# Fitting a minibinder to a bacterial HI0074 family protein

The target is a bacterial nucleotidyltransferase substrate binding protein of the HI0074 family, possibly a single domain of it.

Target sequence: MSANVQLIWKKIEHLRRMRNYLDYSHEQVLRLIPISDWHQLTPENHETLAAFRVRFSEFQEHLGKVMRAIAREEEQSTEPFSFVLLYMEKLGILDSVEQWKMIRELRNAVNHEYEENEQRLSEFFLALTQAAPDLYKCYTRIIEFCTSSYPAAEDLSAGTS

The site is mostly helical. The target's L30, I33, P34, L126, P133 and Y136 offer nonpolar surface, bordered by acidic D23, E27, D95 and D134 and basic R31, K137 and R141.

The binder has 63 residues, forming two helices joined by a loop.

Starting sequence: SEEKKERVIRQAIAAASSSLDYMEYVIESKSLSDEKKLELISLTIRDLRSQMKNYEEEWKRIN

Backbone model:
């Protein structure tokens, strides 16, 4: 197994943990949305929204890092990142490069525009919760691709649980 | 143009697919109440109908 394949499996294990954390925060935020009155949100509610926002952002960022590592292993261009995205679309890991970019723009809007406009933030959080499953699909397809294309992580997979 | 027509169709398919994936996520939740699930799914259906209407109008304008 190449060192780059070992690194890909390491990144995938990190993604698995991040997916679990994001899933928890996602479930918690779904109880709060739609947000009609920001003044009624408790400090705990704000922590829940913040955790979801951060975990979403980190998960998408790390998905991008894994996709770049796959492109490198497959001897494809890794710069600019748009070439990585096009290759992921060709592999069927992404349904649409445009969809990925729209989700990234939404994430950036939520992270950047916090406290600018409560109504706009309510719309952005709703949209963010609706977009998260698109990232989960990407995650699942990455696992499926790597499992079918690369040797399993060193022979500990038989004892892993 | 043909490029614009293809873009509209792809956008409509993507919106539908995303909405279906989200509604499945909501339905499969073990922690949300049935009432909350219905609320979120109803909102998603309403929003998707609005999106599909907008894509239909764009399609008609191109053709």
């Amino acid at each position: 197994m190449s060192a780059n394949v070992q690194l890909i499996w390491k990144k995938i294990e990190h993604l698995r943990r991040m997916r679990n954390y994001l899933d928890y925060s996602h479930e918690q935020v779904l109880r709060l949305i739609p947000i009609s009155d920001w003044h009624q949100l408790t400090p705990e509610n704000h922590e829940t929204l913040a955790a979801f926002r951060v975990r979403f952002s980190e998960f998408q960022e790390h998905l991008g890092k894994v996709m770049r590592a796959i492109a490198r292993e497959e001897e494809q261009s890794t710069e600019p990142f748009s070439f990585v995205l096009l290759y992921m679309e060709k592999l069927g890991i992404l349904d649409s490069v445009e969809q990925w970019k729209m989700i990234r723009e939404l994430r950036n809007a939520v992270n950047h525009e916090y406290e600018e406009n409560e109504q706009r933030l309510s719309e952005f959080f709703l949209a963010l919760t609706q977009a998260a499953p698109d990232l989960y699909k990407c995650y699942t397809r990455i696992i499926e691709f790597c499992t079918s294309s690369y040797p399993a992580a060193e022979d500990l997979s038989a004892g892993t649980s | 143009s043909e490029e614009k027509k293809e873009r509209v169709i792809r956008q409509a398919i993507a919106a539908a697919s995303s909405s279906l994936d989200y509604m499945e996520y909501v339905i499969e939740s073990k922690s949300l109440s049935d009432e909350k699930k219905l609320e979120l799914i109803s909102l998603t259906i309403r929003d998707l109908r609005s999106q599909m209407k907008n894509y239909e109008e764009e399609w008609k304008r191109i053709n």

All structures and outcomes here are computed, and none comes from an experiment. Each variant is compared with the baseline, the best design so far. Replacements always refer to the binder.

## 1. S18T and Y22F

Problem: What do S18T and Y22F do in the first helix?

Solution: Together they are predicted to diminish binding sharply. T18 keeps serine's hydrogen bond to target D134 and adds one to Q99, while F22 retains tyrosine's packing against target L30, T129, Q130 and P133. Elsewhere, binder S29 loses its bond to target E27 and binder T44 gains one to Q130. These shifts hardly explain the drop.

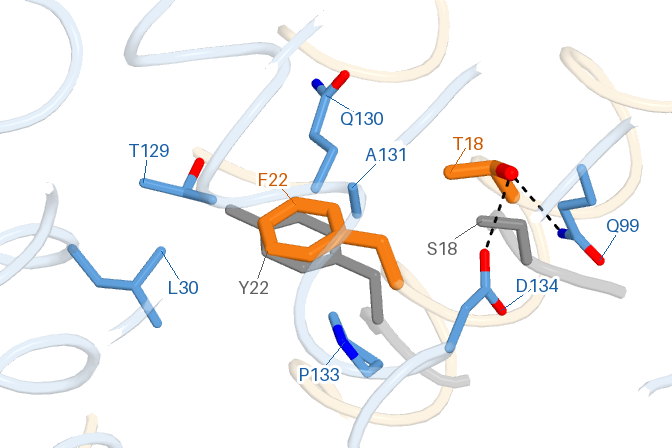
Y22F and S18T near target L30, Q99, P133 and D134, with old side chains gray, new ones orange and target residues blue. Here and below, any dashes link polar atoms that lie close in one sampled model; only those that persist from model to model count as bonds in the text.

## 2. Y25N and K36D

Problem: How does the binder fare with Y25N in the first helix and K36D in the second?

Solution: The modelled interaction gets much weaker. In the baseline, Y25 hydrogen-bonds to target D23 and H26 and rests against both, along with L30, P133 and Y136. K36 lies against target R31 and bonds to the backbone of I33. The variant cannot be placed reliably, perhaps because its shorter side chains give up so much surface.

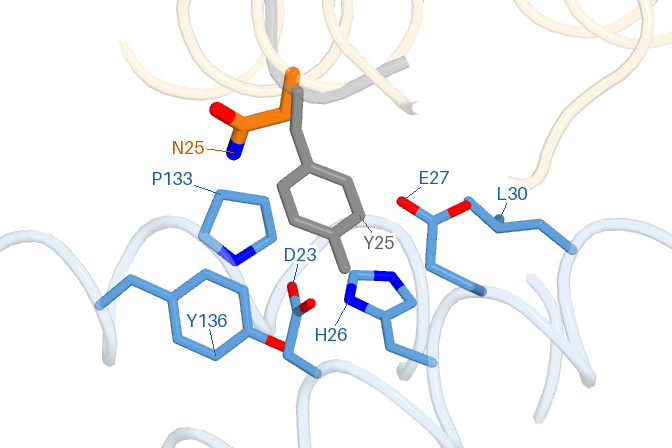
Y25N near target D23, H26 and L30, with the variant laid onto the baseline's pose.

## 3. R10H and Y25K

Problem: What follows from R10H and Y25K in the first helix?

Solution: Predicted affinity decreases steeply. H10 loses arginine's salt bridge to target E89. K25 forms salt bridges with target D23 and E27 and touches H26, but leaves L30, P133 and Y136, while binder Y22 also slips off P133. Charge pairing may be a poor substitute for a ring here.

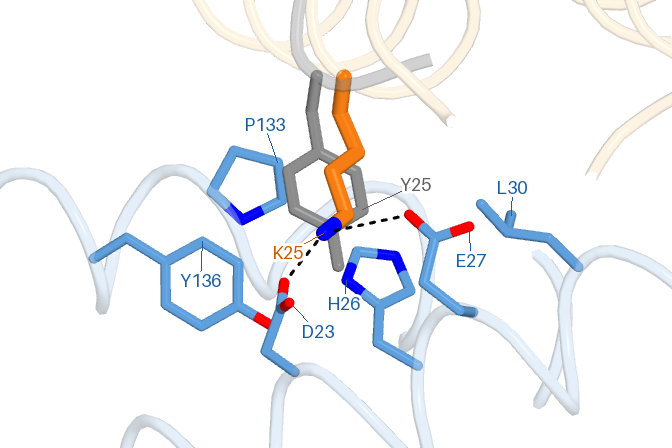
Y25K beside target D23, H26 and E27.

## 4. Y25T and K36Q

Problem: Do the neutral, polar replacements Y25T and K36Q suit the site?

Solution: This variant comes out far behind in the prediction and has no dependable pose. Threonine has a hydroxyl, but is probably too short to span target D23 and P133 as tyrosine does. Glutamine also removes the charge that K36 holds near the backbone of target I33.

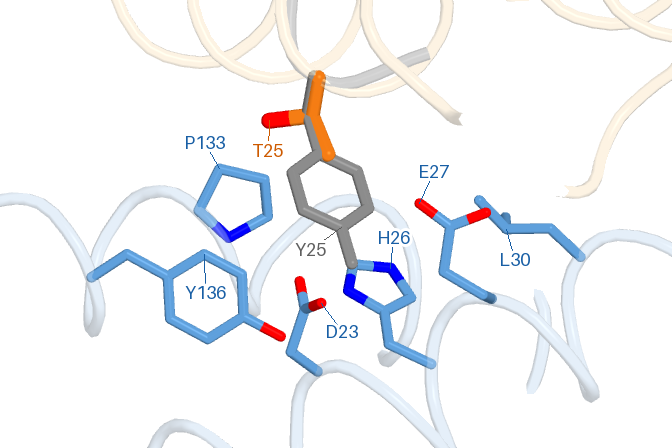
Y25T near target D23 and P133, overlaid on the baseline's pose.

## 5. E39M and D47S

Problem: What happens when E39M and D47S remove acids from the second helix?

Solution: The pair is predicted to be very harmful. M39 settles against target P34, which glutamate only grazes, and S47 stays as marginal to target Q130 as aspartate. The contacts leave the loss unexplained.

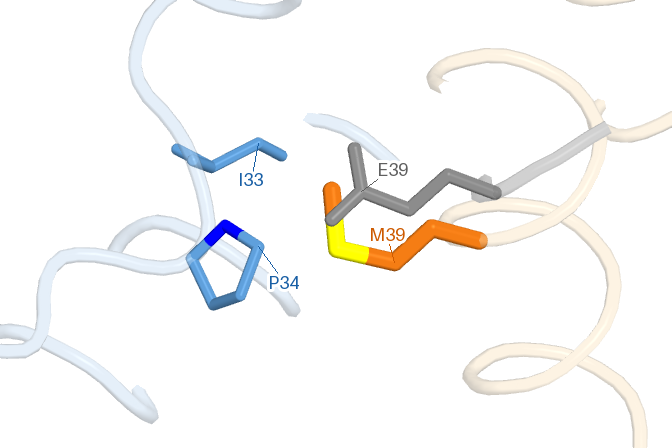
E39M beside target I33 and P34.

## 6. Y25L and K36E

Problem: What about leucine through Y25L, with a charge reversal through K36E?

Solution: Predicted binding falls heavily, and the binder's position is uncertain. Leucine is hydrophobic but cannot make tyrosine's hydrogen bonds to target D23 and H26. Nor can glutamate donate lysine's bond to the backbone of target I33. Either loss could matter.

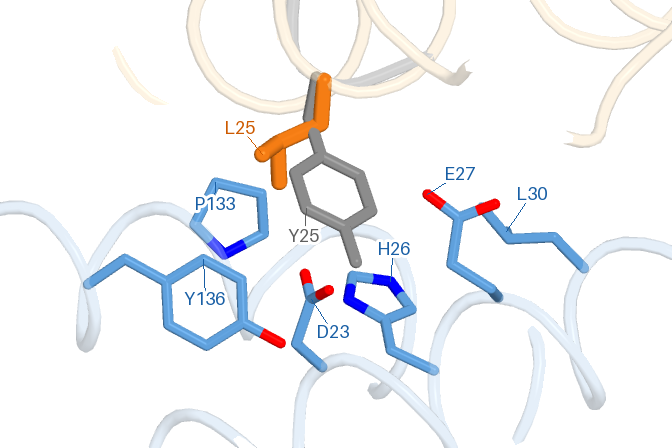
Y25L near target D23, H26 and L30, superimposed on the baseline's pose.

## 7. R10Q and Y22F

Problem: How does Y22F perform alongside R10Q?

Solution: The modelled interaction weakens greatly. Glutamine cannot form arginine's salt bridge with target E89, and phenylalanine lacks tyrosine's hydroxyl. Without a trustworthy pose, the new contacts are unknown.

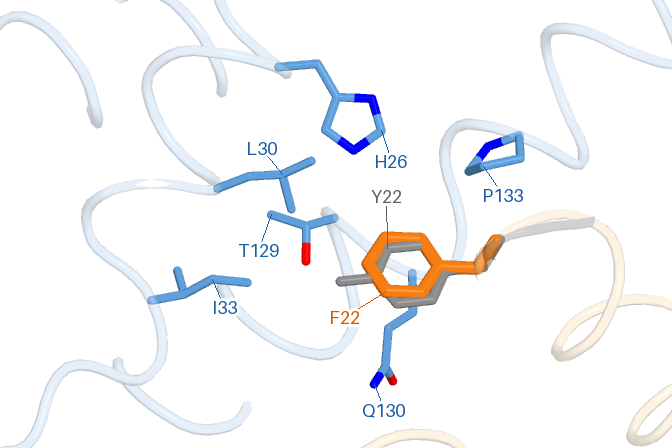
Y22F near target L30, Q130 and P133, shown in the baseline's pose.

## 8. Y22V and K36R

Problem: What comes of a smaller side chain in Y22V and a larger one in K36R?

Solution: They are predicted to diminish binding severely. V22 still meets target Q130 and P133 but no longer reaches L30 or T129. R36 bonds to the backbone of target L30 and I33, but gives up lysine's packing on R31. The lost packing is a plausible cause.

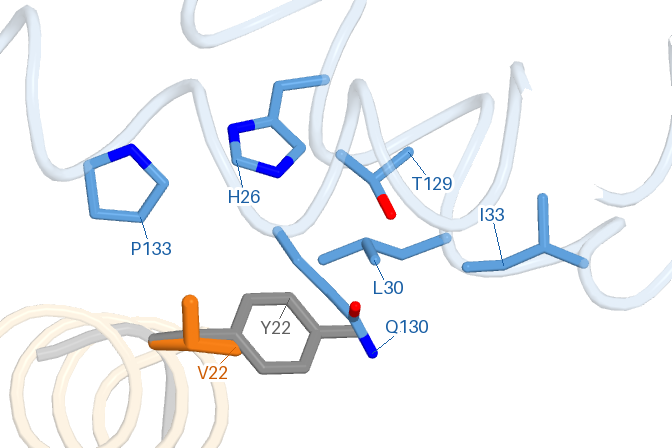
Y22V among target L30, T129, Q130 and P133.

## 9. S17T and D21N

Problem: How do S17T and D21N affect the first helix's fit?

Solution: Predicted affinity increases, and this variant becomes the baseline. D21 forms a salt bridge with target K137 but sits close to the like-charged D134. Neutral N21 hydrogen-bonds to D134 and rests against P133 and K137. T17 loses serine's bond to K137 and only brushes target D95 and D134. Relief of repulsion may explain the gain, though neither replacement is tested alone.

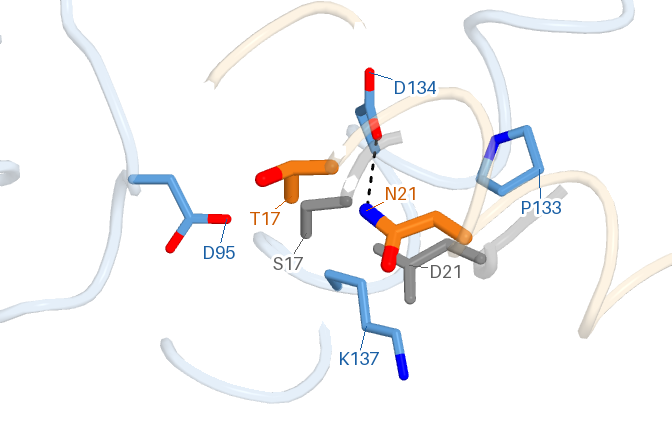
D21N and S17T near target D95, P133, D134 and K137.

## 10. N21Y and D47L

Problem: What do N21Y in the first helix and D47L in the second bring?

Solution: They are predicted to boost binding, and both join the baseline. Y21 gives up asparagine's bond to target D134, but lies across P133, D134 and K137 and hydrogen-bonds to D95 and R141. A tyrosine hydroxyl can both donate and accept, which suits such mixed charges. L47, like aspartate, only skims target L126 and Q130. The contacts point to Y21, but L47 may contribute.

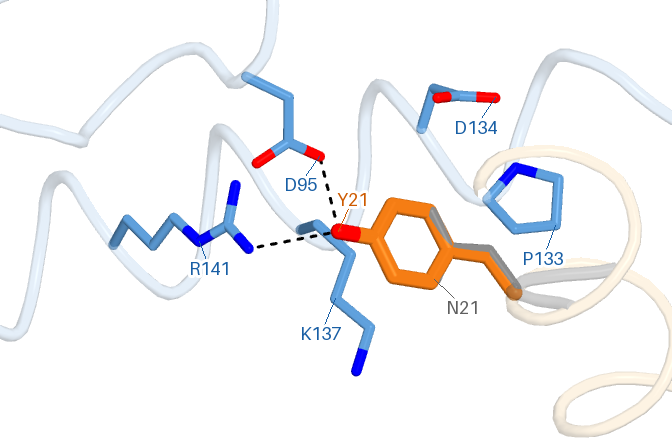
N21Y among target D95, P133, D134, K137 and R141.

## 11. Y22F and W59Y

Problem: How does this baseline respond to Y22F with W59Y in the second helix?

Solution: The variant lands well behind in the prediction. F22 leaves the patch around target L30 and P133 for M102, E105, A109 and F124, indicating a different pose, and binder L43 loses target L126. Neither residue at binder position 59 makes lasting contact. Every Y22F variant has dropped, suggesting that the hydroxyl matters, although each carries another replacement.

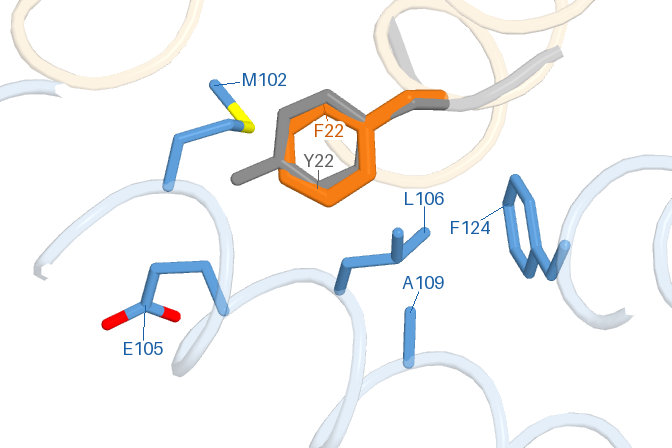
Y22F near target M102, E105, A109 and F124, with the old binder laid onto the new pose.

## 12. S18T and S29N

Problem: What does S18T do when paired with S29N in the loop?

Solution: The modelled interaction gets weaker. T18 again bonds to target Q99 and D134, and N29 keeps serine's bond to E27. Binder Q11 and L47 gain packing on target E98 and L126, respectively. However, binder Y21 loses target P133, and binder Y25 loses its bond to the D23 backbone. Threonine's extra methyl may nudge the helix.

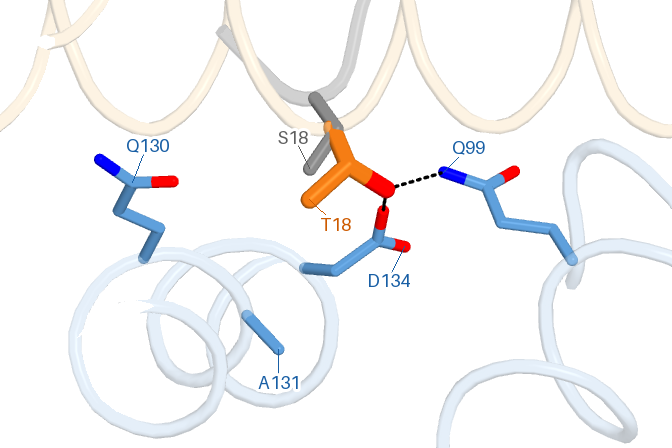
S18T beside target Q99 and D134.

## 13. Y21R and K30S

Problem: What is the effect of Y21R together with K30S in the loop?

Solution: Predicted affinity decreases markedly. R21 keeps tyrosine's packing and forms salt bridges with target D95 and D134, but brings positive charge near R141, which may offset them. S30 loses lysine's faint touch on target E27, and binder S31 loses a hydrogen bond to target R31.

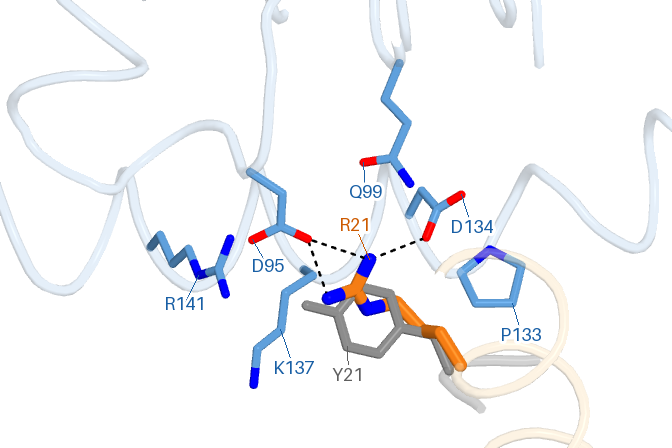
Y21R among target D95, D134, K137 and R141.

## 14. R7E and Y21T

Problem: How do R7E and Y21T play out in the first helix?

Solution: They are predicted to be strongly harmful. E7 puts an acid near target E98, which arginine merely grazes. T21 touches target P133 and bonds to K137 but falls short of D95 and R141. Binder Y25 also loses target L30 and the D23 backbone bond. New contacts from binder T44 and L47 apparently cannot compensate.

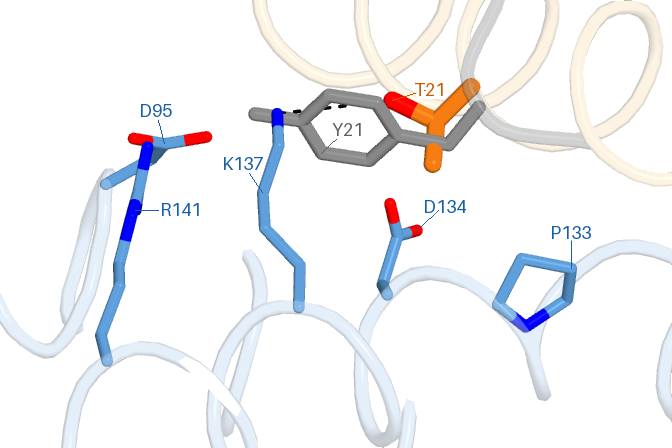
Y21T near target D95, P133, K137 and R141.

## 15. S18A and K30I

Problem: What changes with the nonpolar replacements S18A and K30I?

Solution: The modelled interaction becomes far weaker. A18 has no hydroxyl for serine's bond to target D134, and I30 loses lysine's slight contact with target E27. The missing hydrogen bond is the more obvious suspect.

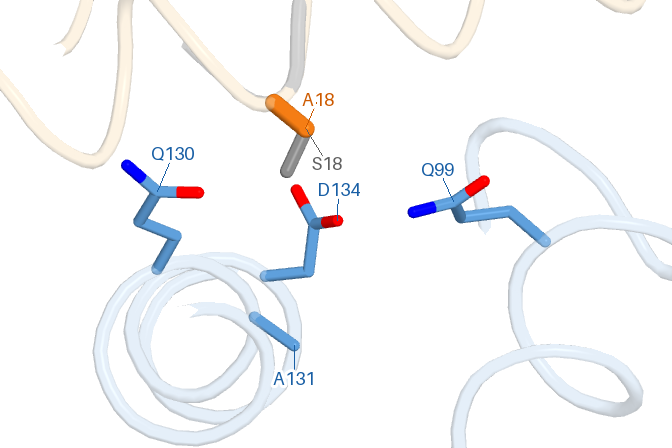
S18A near target Q99, Q130 and D134.

## 16. S18H and S29K

Problem: How does the site take the larger side chains of S18H and S29K?

Solution: Predicted binding drops sharply. H18 bonds to target Q99, D134 and the Q130 backbone, and presses against Q130, A131 and D134. K29 trades serine's bond to target E27 for packing there and a salt bridge with D23. Binder T44 also gains a bond to target Q130. This richer set of contacts does not account for the result.

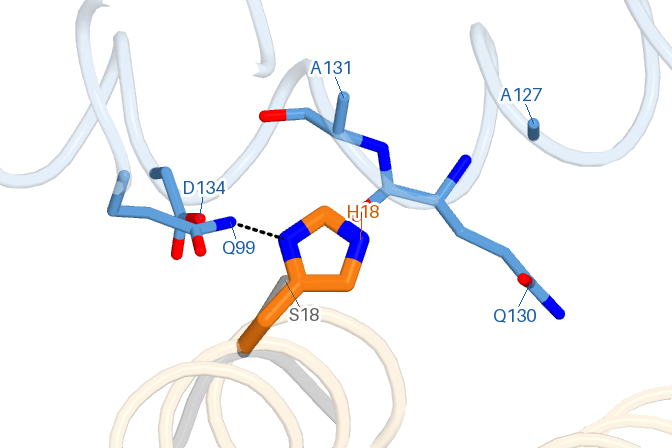
H18 replacing S18 beside target Q99, Q130, A131 and D134.

## 17. R7N and L47I

Problem: What difference do R7N and L47I make, one in each helix?

Solution: They are predicted to be harmless, with no clear gain, so the baseline stays. N7 loses arginine's glancing contact with target E98, and I47 skims target L126 and Q130 just as leucine does. Both positions appear peripheral.

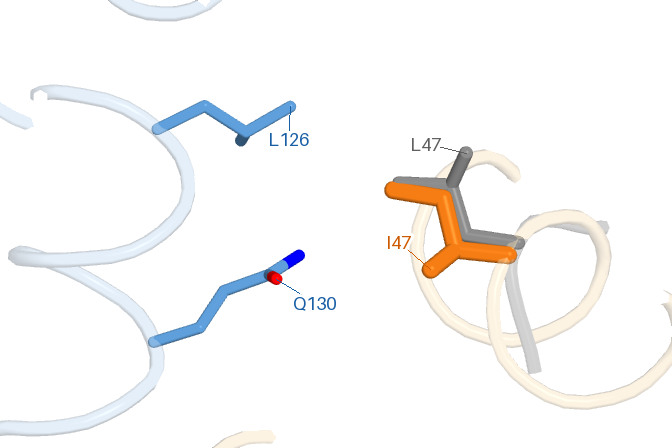
L47I beside target L126 and Q130.

## What the target wants

The best design is variant 10, which carries S17T, D21Y and D47L relative to the start. It comes out ahead of the start in the prediction, and its interface is modelled with confidence.

Final sequence: SEEKKERVIRQAIAAATSSLYYMEYVIESKSLSDEKKLELISLTIRLLRSQMKNYEEEWKRIN

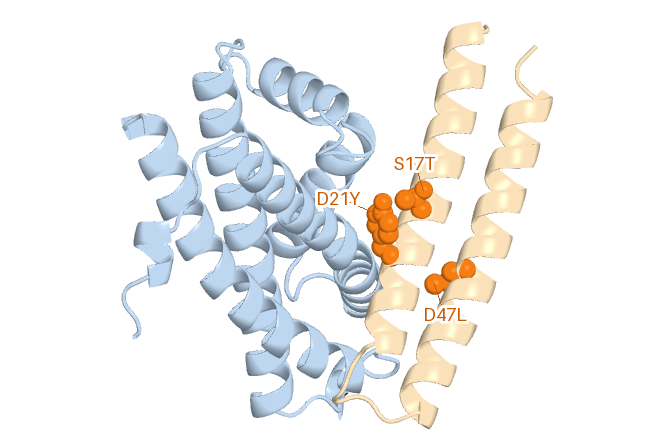
The final complex, with the target pale blue, the binder pale orange and side chains that differ from the start as orange spheres.

The predictions favor tyrosines at binder positions 21, 22 and 25, gathered around target P133. Y21 reaches target D95 and R141, Y22 covers L30, T129 and Q130, and Y25 combines packing with hydrogen bonds to D23.

Around them, the favored binder has small hydroxyl side chains: S18 for target D134, S29 for E27, and S31 for E27 and R31. Binder E24 pairs with target K137, and K36 reaches the I33 backbone. Leucines at binder positions 32, 40 and 43 cover target L30, I33, P34 and L126 between them.

Because replacements come in pairs, advice on single positions is an inference. Still, the predictions argue against charge at binder position 21, against exchanging any of these tyrosines, and against enlarging S18 or removing its hydroxyl. They also caution against trading an aromatic ring for new salt bridges on this surface.